Designing a minibinder against a Pseudomonadota peroxiredoxin

A lysine stood out from one helix of the target site, flanked by leucines, offering both a charged tip and a long hydrocarbon stem. More lysines, an arginine and a tyrosine lay nearby. The target was a peroxiredoxin from Pseudomonadota, and the binder was a 69-residue miniprotein. All structures here were modelled, and every statement about binding came from a computed rating of the interface, not a measurement.

Target sequence: MKQTVEHNKGMCFEATTQSGHKIIMDGSPEHGGQNKGVRPMELVLSAIGGCSSFDVILILKKSKQKITSCKVDISATRSDKVPAVFEKIQLDFYISGIDLSRLRVEKAVNLSVKKYCSVIKMLEQTVDIDYSLKIIEET

Starting binder: GKKKKVIKVTEEQFEEIQYRALRAARENPELDEFSDRVFDAVDGYYDEGSITVEVDDEEVLEFIEEVLQ

Here is the predicted structure of the unmutated complex.
């Protein structure tokens, strides 16, 4: 797996991924950036949210659940030290669908977060990762 | 027709069965349909701290029994 991250100007960086997509990163104004892109640590949170949600969708599809949306709100705390690593990450899942089985949805999210998600399995060695789930039944 | 075999598993065993089916399909895409059959079979329900699953597929049953050893 390969990609390139290239400095542009100021604190602005462009990542070009192997899949052919681009991500713009920049710093905050307080640290000499111009807020023209995401922060690197924001990408870590986006990655955990995306990876875990991909797994949830896969599992729910295999469980024949008719979902209409899957949203995860992510909150995290960083160490007061330098480097300021993540200490805690909370994943709040909101899953909507039709005729959903509470058991199947609960097991899907638990399986993703506890066993299957590659990003979580990588980070959990040093980060306290928890989740919650709200199921919204549609008619 | 064939009768389903009823198996009681713990929550941890249920999760392990599903995990191994997902892993097998990820490592070998030819097993994706088999993993679907495993998920269909382990569509269980809670009964006082255990999950009851009903299985009528011999290949899936053998897979489950190997996980439970």
């Amino acid at each position: 797996m390969k990609q390139t991250v290239e400095h542009n100007k100021g604190m602005c960086f462009e990542a070009t991924t192997q899949s052919g997509h681009k991500i713009i990163m920049d710093g905050s104004p307080e640290h000499g950036g111009q807020n023209k892109g995401v922060r690197p640590m924001e990408l870590v949170l986006s990655a955990i949210g995306g990876c875990s949600s991909f797994d949830v969708i896969l599992i729910l599809k295999k469980s024949k659940q008719k979902i209409t949306s899957c949203k995860v709100d992510i909150s995290a705390t960083r160490s007061d030290k330098v480097p300021a690593v993540f200490e805690k990450i909370q994943l709040d899942f909101y899953i909507s669908g039709i005729d959903l089985s509470r058991l199947r949805v609960e097991k899907a999210v638990n399986l993703s977060v506890k066993k299957y998600c590659s990003v979580i399995k990588m980070l959990e060695q040093t980060v306290d990762i928890d989740y919650s789930l709200k199921i919204i039944e549609e008619t | 027709g064939k009768k389903k075999k009823v198996i009681k598993v713990t929550e941890e065993q249920f999760e392990e069965i599903q995990y191994r089916a997902l892993r097998a399909a990820r490592e070998n895409p030819e097993l994706d349909e088999f993993s679907d059959r495993v998920f269909d079979a382990v569509d269980g329900y809670y009964d006082e701290g255990s999950i009851t699953v009903e299985v009528d597929d011999e290949e899936v049953l053998e897979f489950i029994e190997e996980v439970l050893q």

Each mutant was made from the current lead, which at first was the starting binder.

F14D changed a phenylalanine in the binder's first helix that lay against target K107. It was predicted to be neutral and was not kept. D14 formed a salt bridge with K107, while binder E11 lost its own, so one charge pair probably just replaced another.

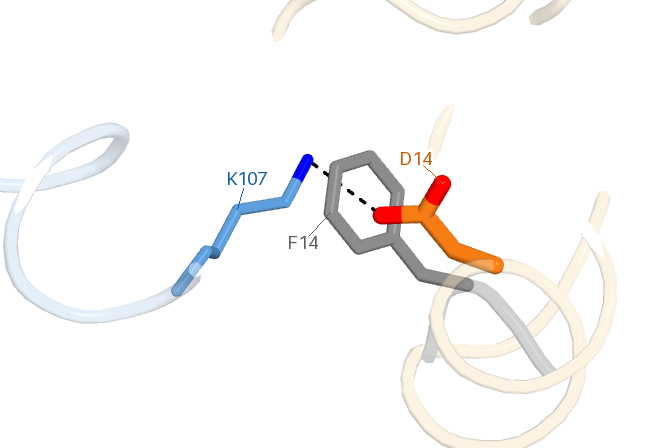
F14D beside target K107, with the old side chain gray, the new one orange and target residues blue. Each close-up shows one of several predicted models, with close polar atoms joined by dashes; a bond that most other predictions lack is treated as absent in the text.

I51Y changed a residue in the binder's second strand that only grazed target K107. Computed binding stayed about level, and the current lead stood. The tyrosine made no more contact than the isoleucine, and binder F14 came off K107, so the larger ring seemed to add nothing useful.

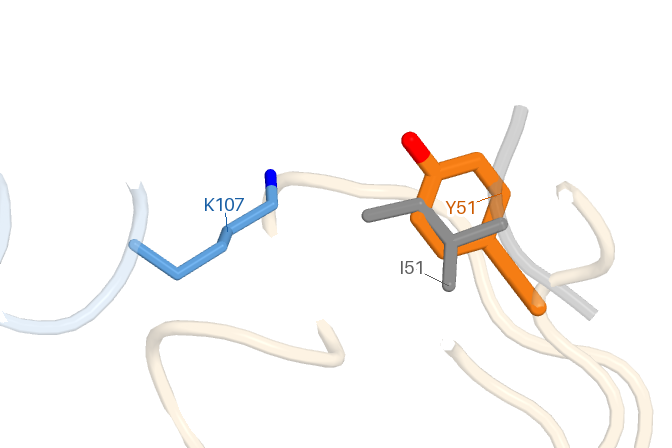
I51Y with target K107.

D43E and Y45H came together in the loop after the binder's second helix. D43 had rested against target R104 and formed a salt bridge with it, while Y45 had brushed target L103. The pair was predicted to be neutral and was set aside. The model could not place this mutant reliably, leaving its contacts unknown and the outcome uncertain.

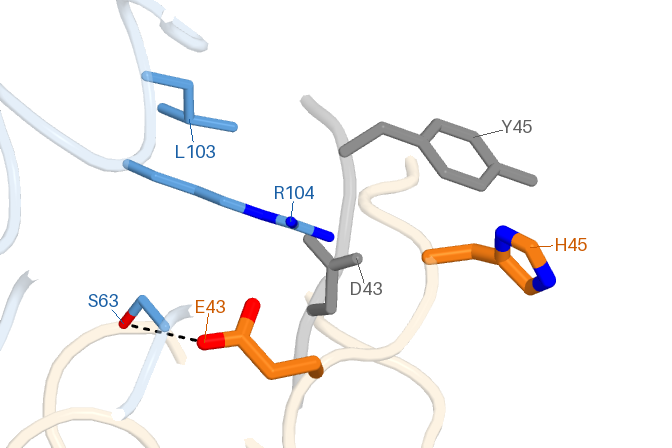
D43E and Y45H with target S63, L103 and R104.

E11D shortened a first-helix acid paired with target K107, and in the same mutant D43G removed the loop side chain that held target R104. Computed binding went up, making this the current lead. D11 kept the salt bridge, whereas G43 only skimmed target L103 and R104. Binder F39 gained packing against target I59 and L111, and binder D40 gained a backbone hydrogen bond to R104. A more flexible loop may have let the second helix settle closer, though neither change was tested alone.

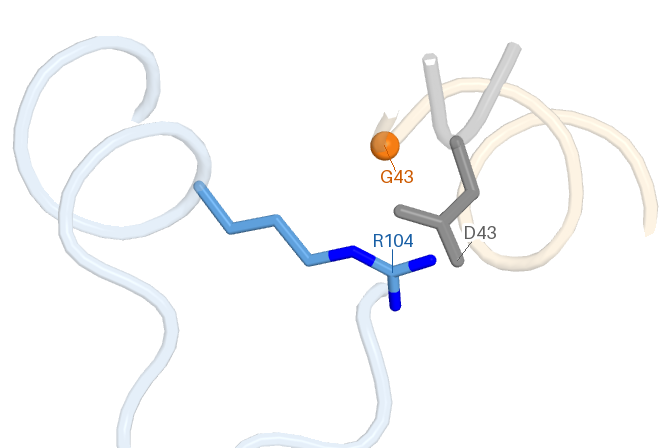
D43G with target R104.

F14Y added a hydroxyl to the binder ring resting on target K107. The change was expected to help and was carried forward. Y14 stayed on the lysine, and binder E15 gained a salt bridge to it while losing its packing on target K115. Unlike aspartate, tyrosine preserved a flat face for the lysine's stem, and its polar edge may have suited the charged surroundings better than phenylalanine.

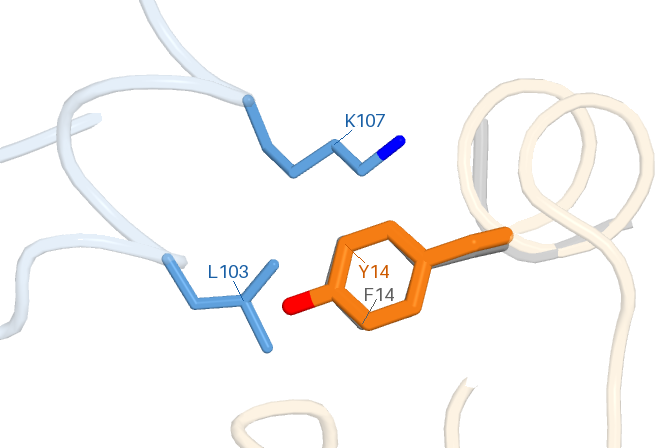
F14Y with target L103 and K107.

V42L lengthened a binder loop residue that had only marginal contact with target R104. It was predicted to be beneficial and joined the current lead. L42 itself hardly reached R104, but binder Q18 now packed against target L111, and binder E15 returned to target K115. E15 gave up its salt bridge to target K107, and binder R26 lost a hydrogen bond to target Y116. The leucine probably acted indirectly, by adjusting how the first helix sat.

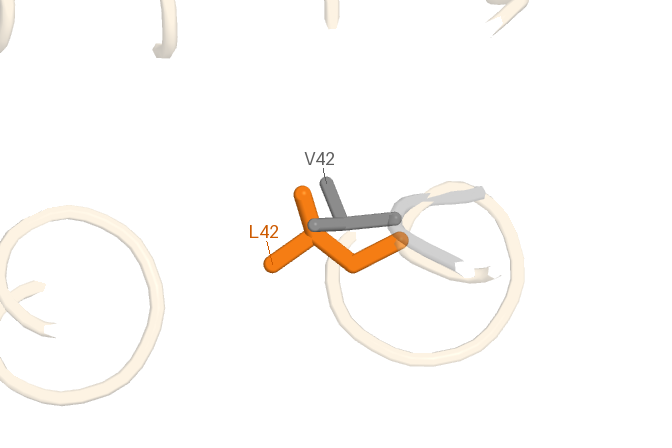
V42L, with no target residue near enough to be drawn.

The next mutant combined D11E, G43D and E48D. Binder D11 had been paired with target K107, G43 had lightly touched target L103 and R104, and the loop residue E48 had no lasting target contact. Computed binding went down, and the changes were dropped. E11 both packed and paired with K107, D43 did the same with R104, and D48 stayed clear of the target. These added contacts did not explain the loss, although it agreed with the earlier gain from the opposite changes at 11 and 43.

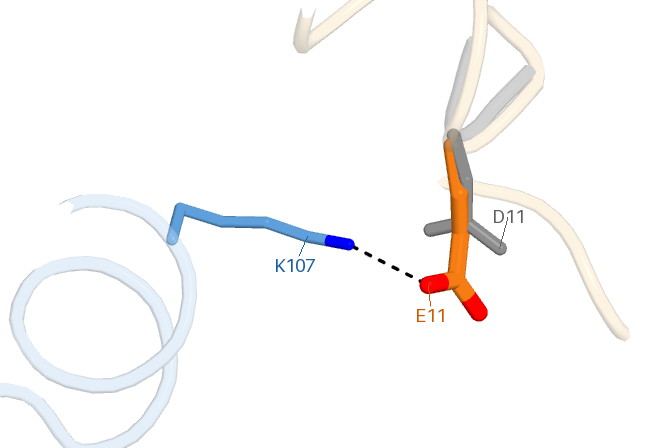
D11E with target K107.

Q18M replaced a first-helix glutamine lying against target L111, and G44D gave a side chain to a loop glycine that grazed target L103. Together they were expected to help, and both were kept. M18 packed against target K107 and L111, and D44 against target S101 and R104. Binder D11 and E15 gained packing on K107, and binder Y14 on L103. Meanwhile E15 left target K115, binder F39 left target I59, and binder D40 lost its backbone bond to R104. Methionine plausibly suited the greasy patch and aspartate the nearby arginine, but their shares could not be separated.

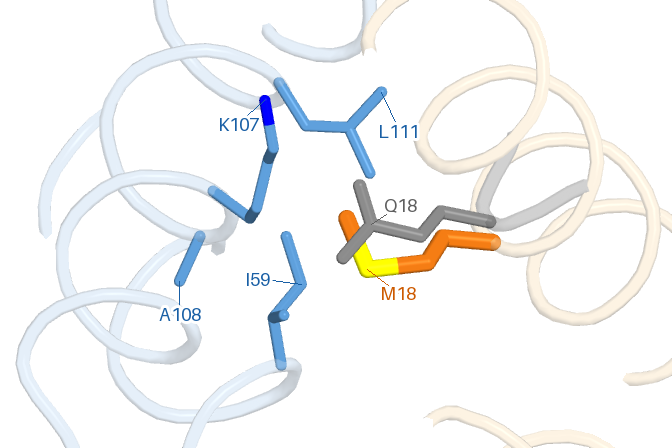
Q18M with target I59, K107, A108 and L111.

L22K and D44L were tried together. Binder L22, in the first helix, had nestled among target L58, I59, K62 and Y116, and D44 had lain against target S101 and R104. Computed binding fell sharply, and the mutant was discarded. No dependable bound structure emerged, so the reasons remained guesses. A lysine would fit poorly in a hydrophobic patch beside another positive charge, and a leucine would offer the serine and arginine no polar partner.

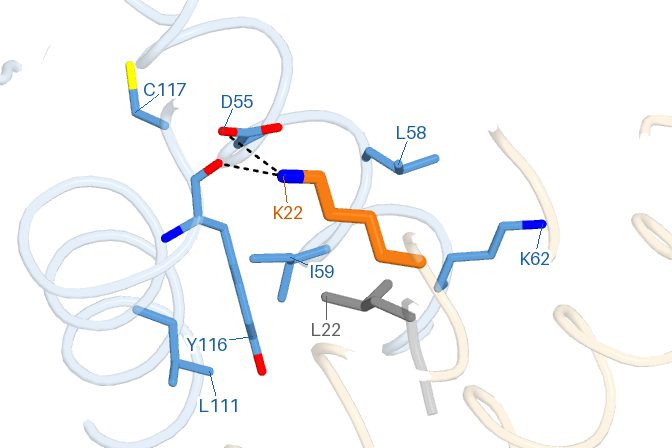
L22K with target D55, L58, I59, K62, L111, Y116 and C117.

R26K exchanged one basic residue for another in the first helix, where the arginine had just reached target Y116. This was expected neither to help nor to hurt, and R26 stayed. The lysine made similarly faint contact, suggesting that either long, positive side chain could serve.

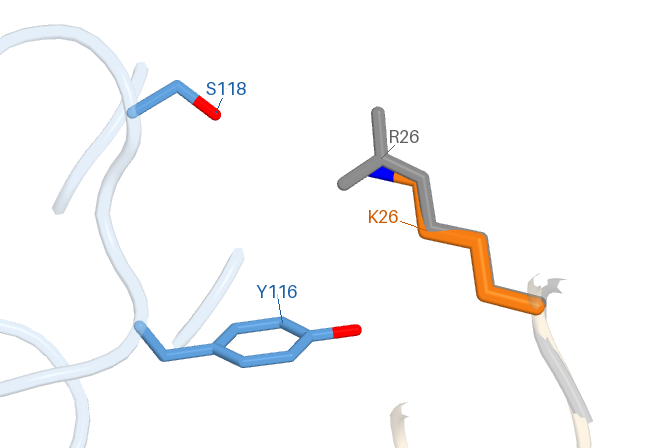
R26K with target Y116 and S118.

E15D, E33D and Y45E formed one mutant. Binder E15 had packed against target K107 and N110, with a salt bridge to the former and a hydrogen bond to the latter. E33, in the binder's second helix, had no stable target contact, and binder Y45 had brushed target L103. The set was predicted to be beneficial and became the current lead. D15 retained only the salt bridge, D33 stayed off the target, and E45 still brushed L103. Binder D11 traded its packing on K107 for a backbone hydrogen bond. The contacts gave no clear explanation, though extra negative charge may have complemented this basic site.

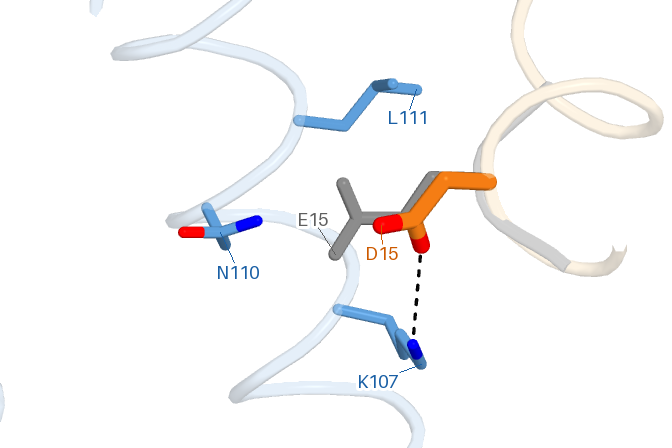
E15D with target K107, N110 and L111.

E16D, D32T and D40N altered binder acids that formed salt bridges with target K115, K62 and K64, respectively. E16 sat in the first helix and the others in the second. The combination was expected to hurt and was not adopted. D16 kept its bridge, but T32 scarcely met K62, and N40 held K64 by a hydrogen bond alone. Lost charge pairing along the second helix was the likely cause, though no single change could be blamed.

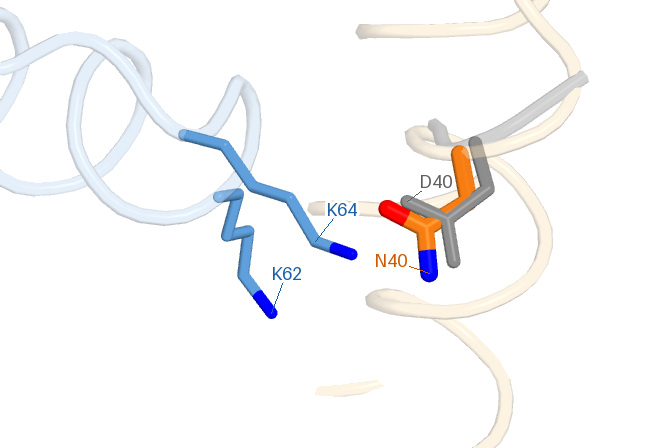
D40N with target K62 and K64.

D44T changed the loop aspartate, which by then packed against target S101 and R104, hydrogen bonding to the serine and forming a salt bridge with the arginine. It was predicted to be strongly deleterious, so D44 remained. Threonine preserved the packing but lost both polar interactions. Filling the space was apparently not enough without the carboxylate.

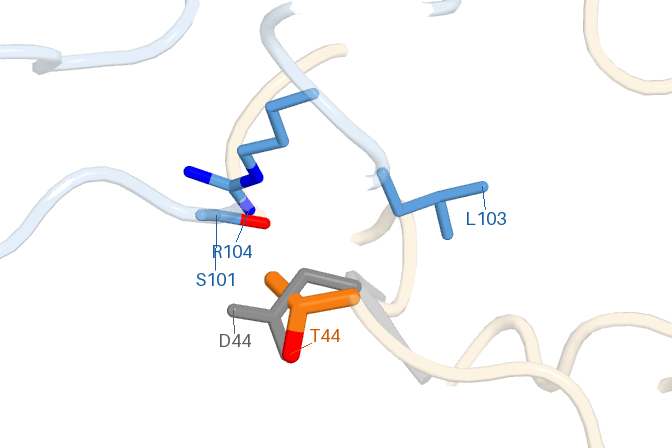
D44T with target S101, L103 and R104.

Y19N was paired with L42V. Binder Y19, in the first helix, had lain across target K115 and Y116, while binder L42 had a backbone hydrogen bond to target R104. Computed binding went down steeply, and the current lead was retained. N19 touched K115 but no longer Y116, and V42 kept the backbone bond. Binder Y14 came off target L103, and target K107 lost its packing with binder M18 and its backbone bond with binder D11. Either smaller side chain might have loosened the first helix's fit.

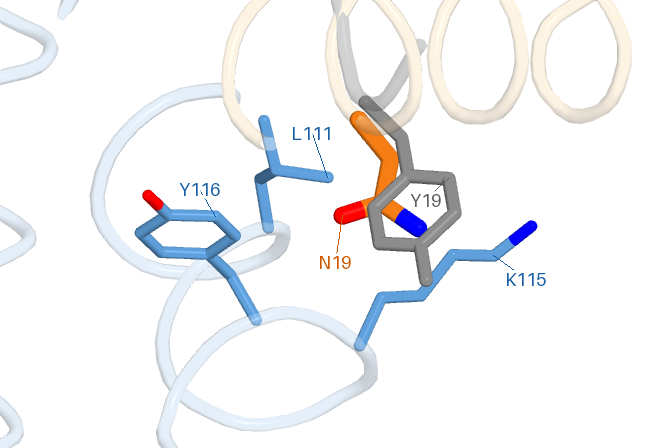
Y19N with target L111, K115 and Y116.

L42V was then made alone, at the loop position with the backbone bond to target R104. It was expected to hurt badly, and L42 was kept. The bond survived, but binder Y14 lost target L103, and binder M18 lost target K107 and L111. Together with the earlier gain from V42L, this suggested that leucine supported the first helix from within the binder. Because valine alone produced a large predicted loss, the cost of Y19N remained unknown.

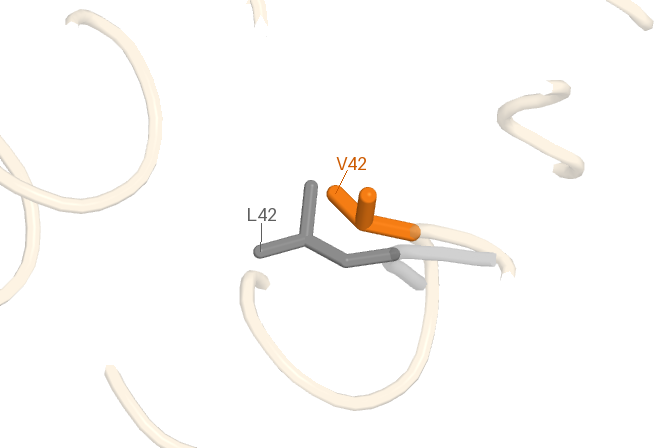
L42V, with no target residue within drawing distance.

R23K changed a first-helix arginine that made only glancing contact with target Y116. Computed binding was essentially unchanged, and so R23 stayed. The lysine was equally peripheral and carried the same charge, which probably explained the tolerance.

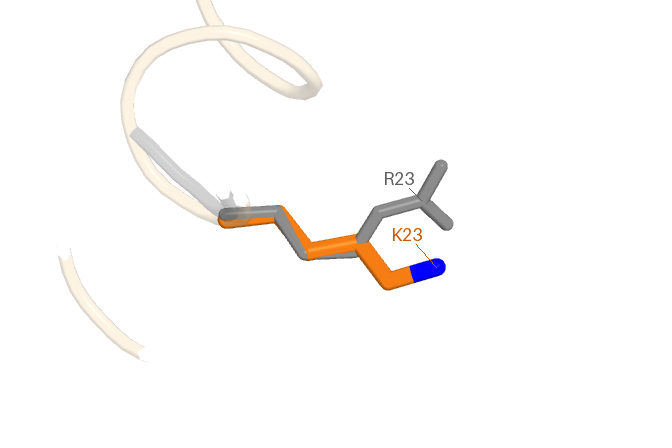
R23K, with no target residue close enough to show.

The best design was the lead established by E15D, E33D and Y45E, which also carried E11D, F14Y, Q18M, V42L, D43G and G44D. Its computed binding was far above that of the starting binder, and its interface was modelled with confidence.

Final binder: GKKKKVIKVTDEQYDEIMYRALRAARENPELDDFSDRVFDALGDEYDEGSITVEVDDEEVLEFIEEVLQ

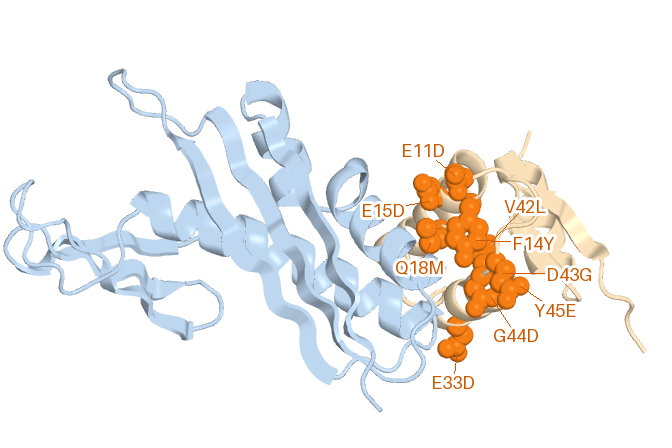
The whole final complex, with the target pale blue, the binder pale orange and side chains that differ from the start as orange spheres.

Overall, the predictions favored a binder that met this target's positive charges with acids and covered its hydrophobic patches with large side chains. Binder D11 and D15 paired with target K107, binder E16 with target K115, binder D32 and D36 with target K62, and binder D40 with target K64. The clearest single case was aspartate at binder position 44, facing target S101 and R104. For packing, the favored binder had tyrosine at 14 over target L103 and K107, methionine at 18 over K107 and L111, tyrosine at 19 over K115 and Y116, and leucine at 22 among L58, I59, K62 and Y116. Of those, only position 14 was tested alone. Leucine was strongly preferred at binder position 42, apparently as a support for this packing.

The predictions argued against valine at binder position 42 and threonine at 44. With less certainty, because the changes came in groups, they also disfavored lysine at 22, neutral residues at 32 and 40, and a return from D11 and G43 to glutamate and aspartate.